Mutations in a minibinder against a Hyphomonas PhyR protein

The target was the PhyR sigma4 domain-containing protein from Hyphomonas sp.

Target sequence: MWVDLVSENVQRLRAYAGMALGSQERGDAAVHAALAKILTLHVSQTPDRLLLFGLVDREIVRASRKQVPFFPKASPLGALTPLERRAVLLRVTHGFTEEEAGEILSLPAKDVKTVLDAAGLKNARLARQLRPPRPARRRGSSGE

Starting binder: DFFEEYKERFKNGFDWLLRVLKKAYKKFDPDSPEAKFYKRLIKILERNKDYYDEEFKKYKKIFE

Folding the sequences together gives this model.
């Protein structure tokens, strides 16, 4: 059910939107707008976590077009573009794969990788967090 | 600390969001699916209001 999925994720959604917009008040407004849309669409769609984050992401984009997010220079995300911030938050903070983040952002996974690589060039701590997993040793040999 | 100031805004925004959800709940027929959705969400959020700190620990770990 949508209510269970929303309840399980609402604090994650608020953190994502607040950090993406540089304003927790604006982030919470975006989350509320997304929840209102779920209520109008719920009969036609199976509850899905990627769809839920995608609905919030669309409200983040709408809010950004009306007023560009402000990030202080000292802020950890301050040097990043709006798309880089969203991709970094999804990949590093919320643990989505590049494919999953691509679904949320409406981008191919390769474009998400390009955005994340660009973000990593701007911040060495992010570059470490974004490193691919080391190749696995022989036991499944499937390394990623 | 930078993240402590942001955490305080996150906490204050939770109270605002809860108020907005309660106001939206009152607009619907109590027996409607919309009212049931809001009522359950409000109840769960009130029970779990102290869990929002976990999200900001993740941000501190990434950027500290």
């Amino acid at each position: 059910m949508w209510v269970d999925l929303v309840s399980e994720n609402v604090q994650r959604l608020r953190a994502y939107a607040g950090m993406a917009l540089g304003s927790q008040e604006r982030g919470d407004a975006a989350v509320h707008a997304a929840l209102a849309k779920i209520l109008t669409l719920h009969v036609s769609q199976t509850p899905d976590r990627l769809l839920l984050f995608g609905l919030v992401d669309r409200e983040i984009v709408r809010a950004s077009r009306k007023q560009v997010p402000f990030f202080p220079k000292a802020s950890p995300l301050g040097a990043l573009t709006p798309l880089e911030r969203r991709a970094v938050l999804l990949r590093v903070t919320h643990g989505f794969t590049e494919e999953e983040a691509g679904e949320i952002l409406s981008l191919p996974a390769k474009d998400v990788k390009t955005v994340l690589d660009a973000a990593g060039l701007k911040n060495a701590r992010l570059a470490r967090q974004l490193r691919p997993p080391r190749p696995a040793r022989r036991r499944g040999s499937s390394g990623e | 600390d930078f993240f402590e100031e942001y955490k305080e805004r996150f906490k204050n925004g939770f109270d605002w969001l809860l108020r907005v959800l309660k106001k939206a709940y009152k607009k619907f027929d109590p027996d409607s699916p919309e009212a049931k959705f809001y009522k359950r969400l409000i109840k769960i959020l009130e029970r779990n209001k102290d869990y929002y700190d976990e999200e900001f620990k993740k941000y501190k770990k990434i950027f500290e």

Nothing here was measured: the structures were computed, and each effect on binding was judged from a model's assessment of the interface.

1. V20K+L41N+N48L was predicted to impair binding. Originally, V20 in the binder's first helix lay against target H32, L41 in the second met target V6, and loop residue N48 grazed target Q11. The variant could not be placed reliably. A polar asparagine facing a valine was a plausible cost, but the mutations could not be judged separately.

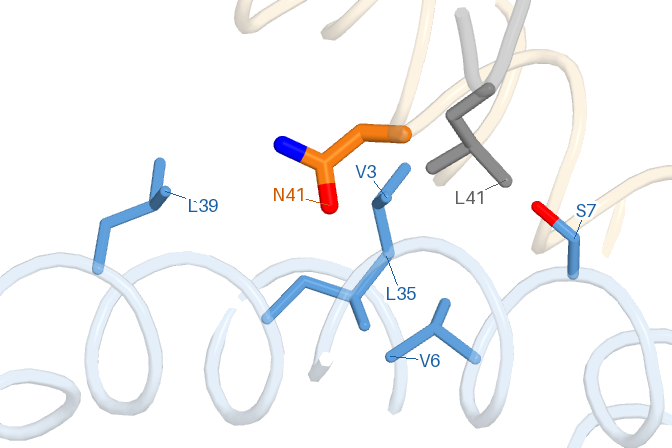
Binder L41N near target V3, V6 and L39, overlaid on the earlier design's pose, with the old side chain gray, the new one orange and target residues blue. The close-ups each come from a single predicted structure, whose polar contacts are dashed; some don't hold up in repeat predictions, and the text doesn't count them.

2. Y6Q came out ahead in the prediction and became the incumbent. The first-helix tyrosine had touched target M19 and hydrogen-bonded to its backbone; glutamine kept only the packing. However, binder R9 gained a salt bridge to target E25, while binder F2 and F10 reached target M19 and Q11, respectively. The slimmer side chain may have let the helix settle better.

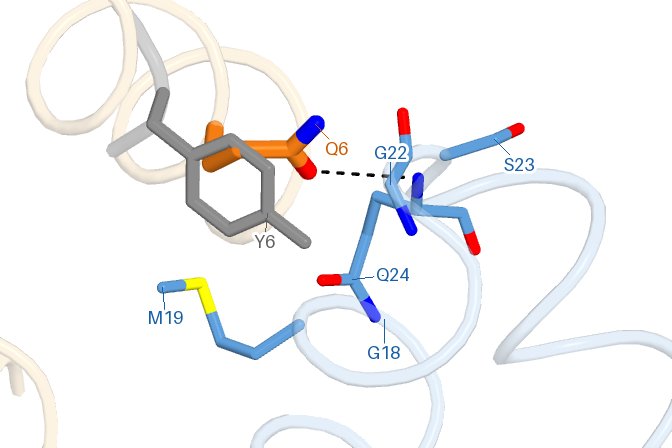
Binder Y6Q beside target G18, M19 and Q24.

3. L45F left predicted binding about the same, and the incumbent stayed. Leucine and phenylalanine both rested against target V10 from the second helix. The ring apparently fitted without adding anything useful.

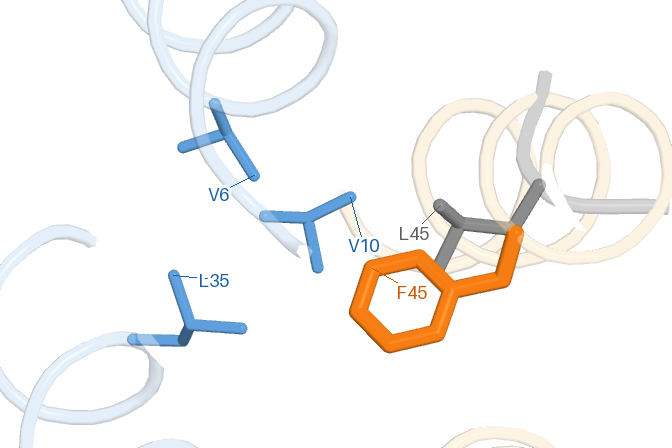
Binder L45F near target V6, V10 and L35.

4. E55D+Y59A+F63L, all in the third helix, was predicted to bind better and was carried forward. D55 kept the salt bridge to target R12 and added a hydrogen bond to target H94. A59 gave up the tyrosine's hydrogen bonds and broad packing, only brushing target M19 and T93, while binder F56 now met target A15 and M19. L63 traded target P76 and L77 for V88, L126 and a backbone hydrogen bond with N123. Smaller side chains may have allowed a better fit, though no single mutation could take the credit.

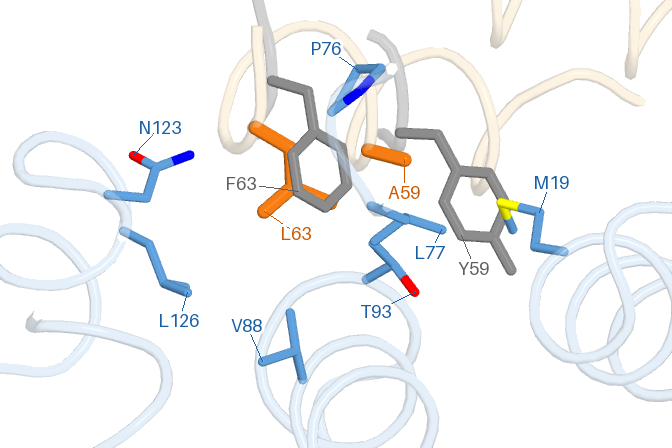
Binder F63L and Y59A among target M19, P76, V88, T93 and L126.

5. With L63V, the design was much less likely to bind, by the model. Valine touched target P76 and L77 but lost leucine's contacts with target V88, L126 and N123. The distant bridge from binder R9 to target E25 also disappeared. Hydrophobicity alone seemed insufficient here, perhaps because valine is shorter and less comfortable in a helix.

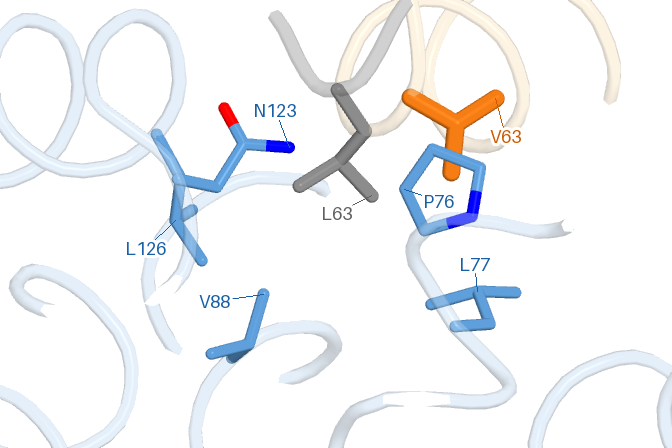
Binder L63V among target P76, L77, V88, N123 and L126.

6. Y51D made no real difference to predicted binding and was not kept. Neither residue at this loop position made lasting contact with the target, which probably explained why so large a chemical change was tolerated.

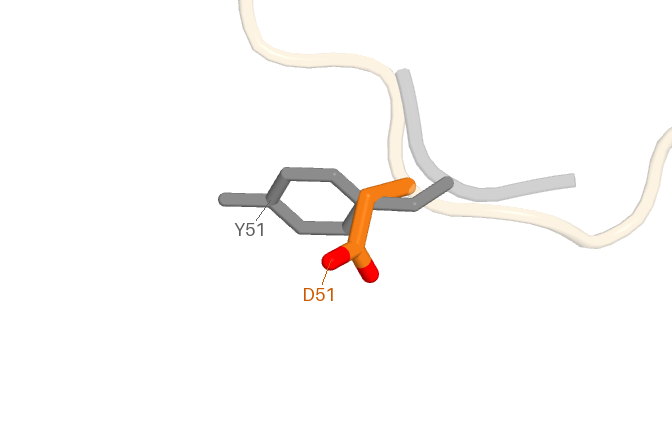
Binder Y51D, with no target residue close enough to draw.

7. Y38P fell far behind in the prediction. The tyrosine had leaned on target L39 from the second helix, and with proline the model found no dependable arrangement. Proline lacks the backbone NH that helical hydrogen bonding needs, so damage to the helix may have compounded the loss of the ring.

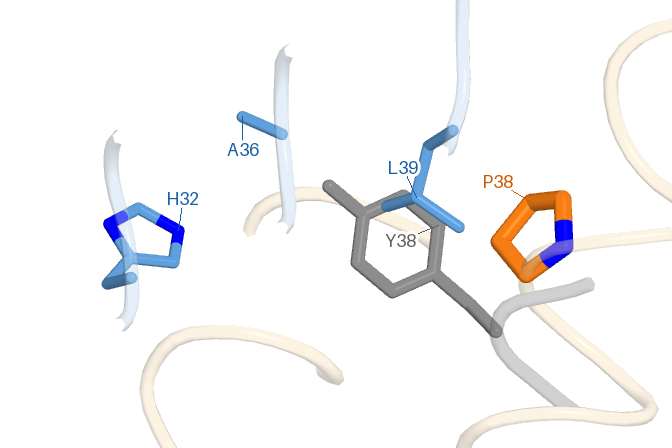
Binder Y38P near target H32, A36 and L39.

8. N48T+F56I was predicted to improve binding and became the incumbent. Loop position 48 had no persistent target contact before or after, and I56 covered target A15 and M19 as phenylalanine had. Binder A59 now sat firmly against target M19, and binder L63 added target L77. A more compact residue at 56 may have let the third helix fit more closely, but an effect of the loop mutation could not be excluded.

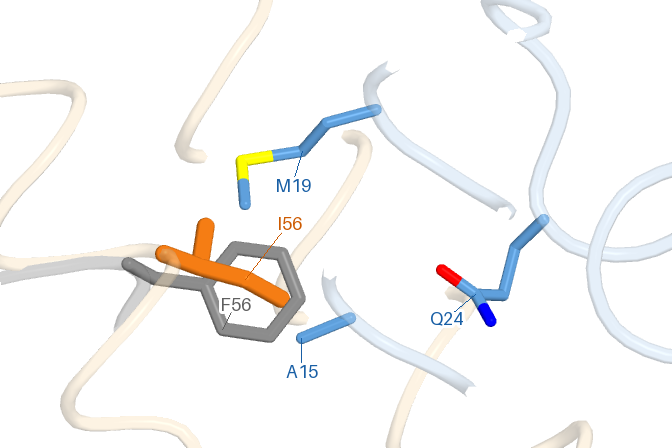
Binder F56I beside target A15, M19 and Q24.

9. L17A+E34D+I56F was predicted to bind far worse. Binder L17 had lain against target R14, E34 against target L39, and I56 against target A15 and M19; the variant had no trustworthy placement. Since earlier incumbents had accommodated F56, trimming L17 was a reasonable suspect, though an unproven one.

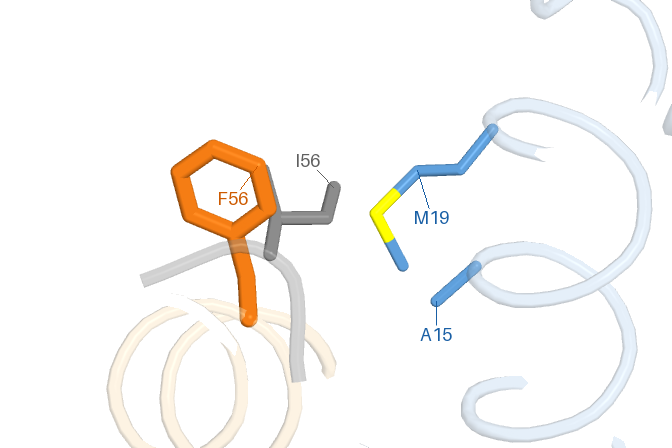
Binder I56F beside target A15 and M19, overlaid on the earlier design's pose.

10. G13A+F14G, in the first helix, came out behind in the prediction. A13 reached target Q24, where glycine had only skimmed target R14 and D28. G14 lost the ring's packing against target Q11 and R14, and binder R9 and L63 also lost contacts. Removing an aromatic surface and putting flexible glycine in its place probably outweighed anything alanine offered.

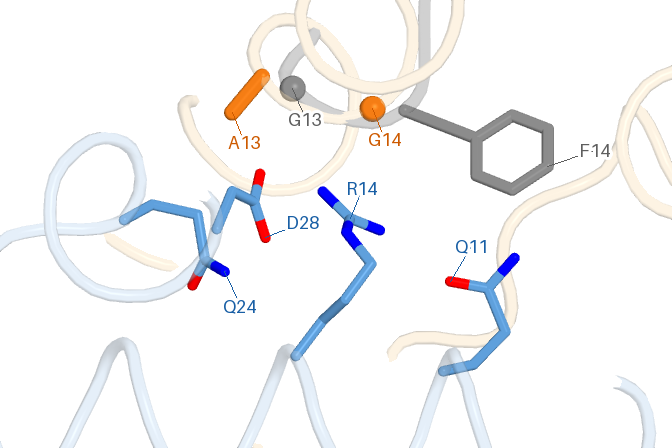
Binder G13A and F14G near target Q11, R14, Q24 and D28.

11. F10V was predicted to impair binding severely. This first-helix phenylalanine had nestled among target Q11, R14, A15 and Q24, with a backbone hydrogen bond to R14. With valine, the position of the binder became uncertain. Long polar side chains offer nonpolar stems for a ring to lie on, and valine was presumably too small to span them.

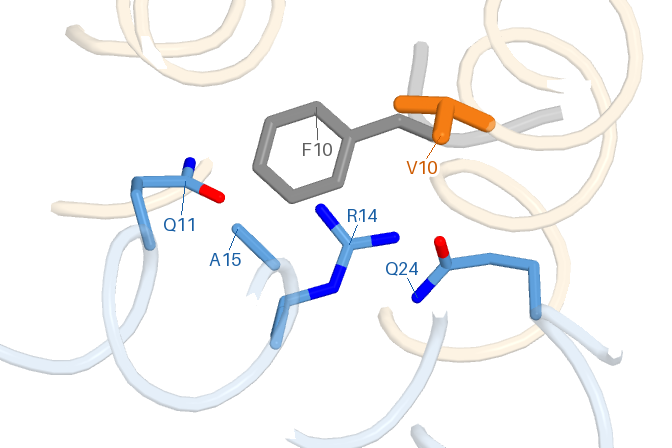
Binder F10V among target Q11, R14, A15 and Q24.

12. I62V+L63K made binding much less likely, by the model. Binder I62 had met target V92 and Q129, and L63 had sat among target P76, L77 and L126. No convincing complex emerged. Putting lysine's charge into that nonpolar patch looked the larger cost, although shortening I62 could have contributed.

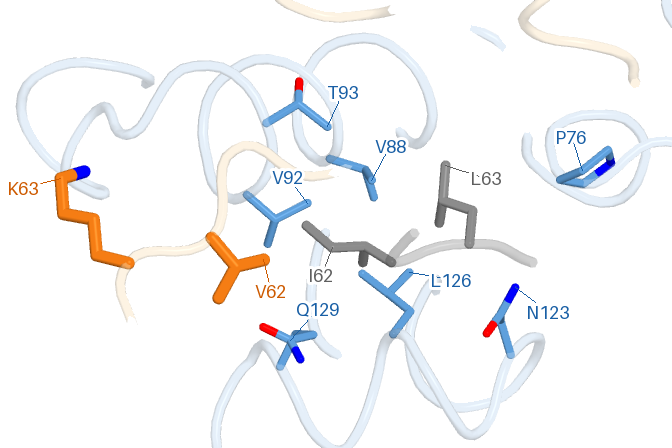
Binder L63K and I62V near target P76, V88, V92, L126 and Q129, overlaid on the earlier design's pose.

13. I56N came out far behind in the prediction, with no reliable binding arrangement. Isoleucine, like phenylalanine before it, had covered target A15 and M19. Asparagine is similar to isoleucine in size, so the likely problem was its amide, which would find no good hydrogen-bonding partners in those side chains.

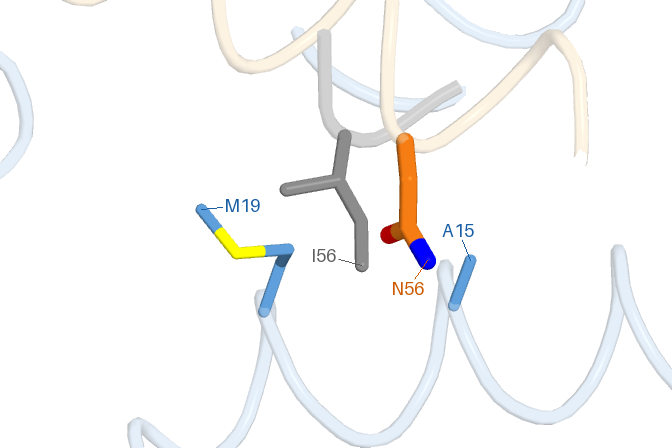
Binder I56N beside target A15 and M19.

14. For L17R, the model predicted far worse binding and could not settle on a placement. Leucine had lain along target R14. Arginine would bring positive charge beside positive charge while removing a hydrophobic contact, and either could have been responsible.

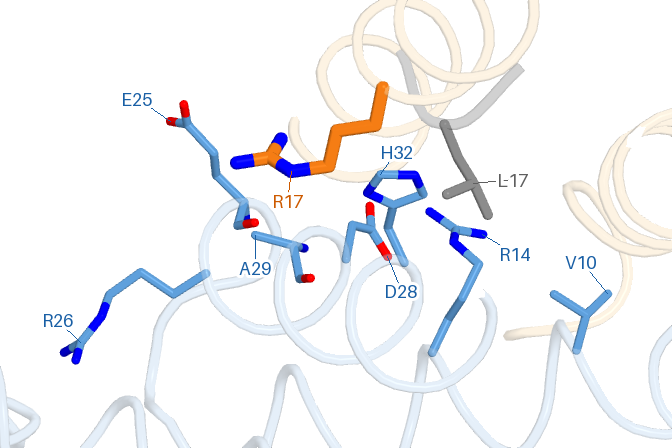
Binder L17R near target R14, D28 and H32, overlaid on the earlier design's pose.

15. D55Q was predicted to impair binding greatly. Glutamine still touched target R12, A15 and H94, but aspartate's salt bridge to R12 and hydrogen bond to H94 were gone. Binder F2, F3 and L63 lost contacts too. Glutamate had also formed the bridge, so negative charge appeared to be what mattered here.

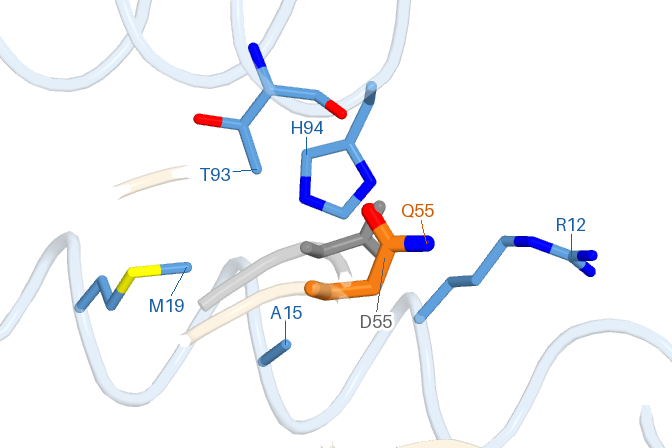
Binder D55Q near target R12, A15 and H94.

16. L45F, tried on the current incumbent, was now predicted to improve binding and was kept. The position still faced target V10, but binder F14 also reached V10, binder L17 gained target H32, and binder F2 gained target S75. The ring may have helped organize its neighbors. Its own contacts did not explain the difference from variant 3, though the intervening mutations presumably mattered.

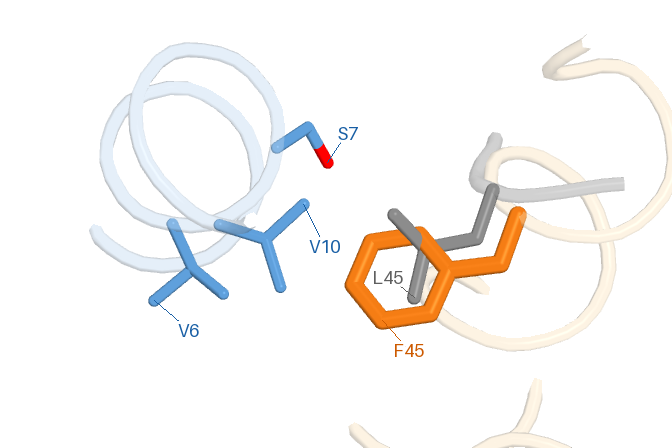
Binder L45F beside target V6, S7 and V10.

17. L17D+L41R was much less likely to bind, by the model, and its placement was unresolved. Binder L17 had touched target R14 and H32, and L41 target V3 and V6. Both hydrophobic residues became charged, so the blame could not be divided. Any attraction between D17 and target R14 was evidently not enough to rescue the pair.

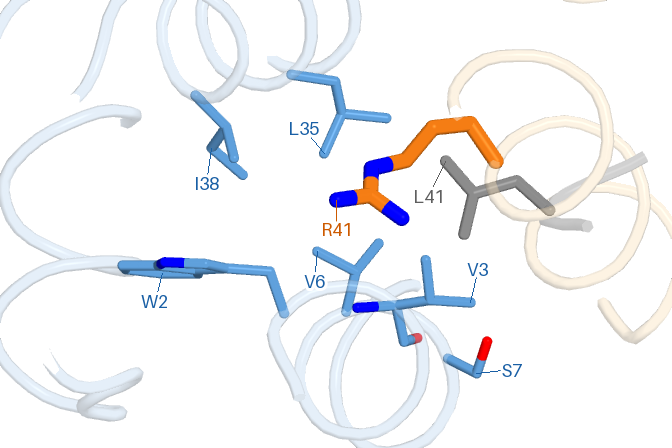
Binder L41R near target V3, V6, L35 and I38, overlaid on the earlier design's pose.

18. V20K alone was predicted to bind better and became the incumbent. Lysine lay against target H32 as valine had, probably through its hydrocarbon stem. Elsewhere, binder Q6 gained a hydrogen bond to target Q24 and binder R40 a salt bridge to target D4, while binder F2 left target S75. The benefit may therefore have been indirect. It also suggested that variant 1 had suffered from its other mutations or its different background.

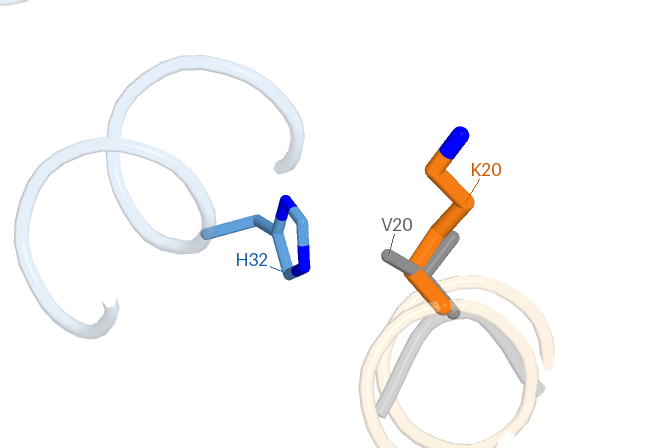
Binder V20K beside target H32.

19. F3H+F14G+I62R landed far behind in the prediction. H3 lost phenylalanine's contacts with target M19, P76 and L77, and G14 lost the packing against target V10, Q11 and R14. R62 exchanged packing against target V92 and Q129 for hydrogen bonds with target T93 and Q129. The binder shifted, and its F2 lost target G22, F71 and L77. New polar contacts apparently could not replace so much hydrophobic surface, though the individual costs were unknown.

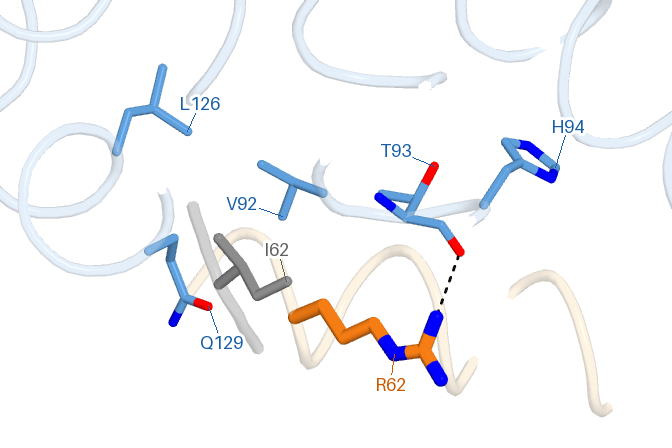
Binder I62R near target V92, T93 and Q129.

The best design was variant 18, carrying Y6Q+V20K+L45F+N48T+E55D+F56I+Y59A+F63L. It was predicted to bind far better than the start, and the model was confident of its interface.

Final binder: DFFEEQKERFKNGFDWLLRKLKKAYKKFDPDSPEAKFYKRLIKIFERTKDYYDEDIKKAKKILE

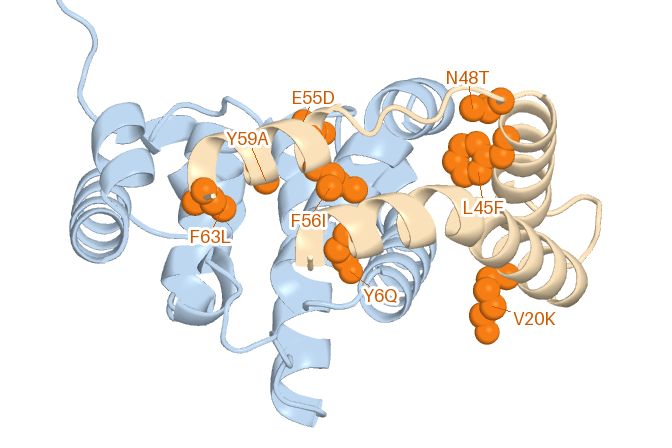
The final complex, with the target pale blue, the binder pale orange and the side chains that differ from the start as orange spheres.

Against this target, the predictions favor hydrophobic packing from all three binder helices, supported by well-placed charge. Single mutations argue most clearly for a large ring at binder position 10 by target Q11, R14 and A15, leucine at 17 along target R14, a nonpolar residue at 56 over target A15 and M19, and leucine at 63 by target P76, L77 and L126. They also favor an acid at 55 facing target R12 and H94 and, in the final setting, glutamine at 6, lysine at 20 and phenylalanine at 45. Evidence from combined mutations more tentatively supports keeping binder F3, F14, L41 and I62, with a small residue at 59.

The predictions disfavor shrinking binder F10 or L63, neutralizing 55, placing proline at 38 or glycine at 14, and putting polar or charged groups at 17, 41, 56 or 63.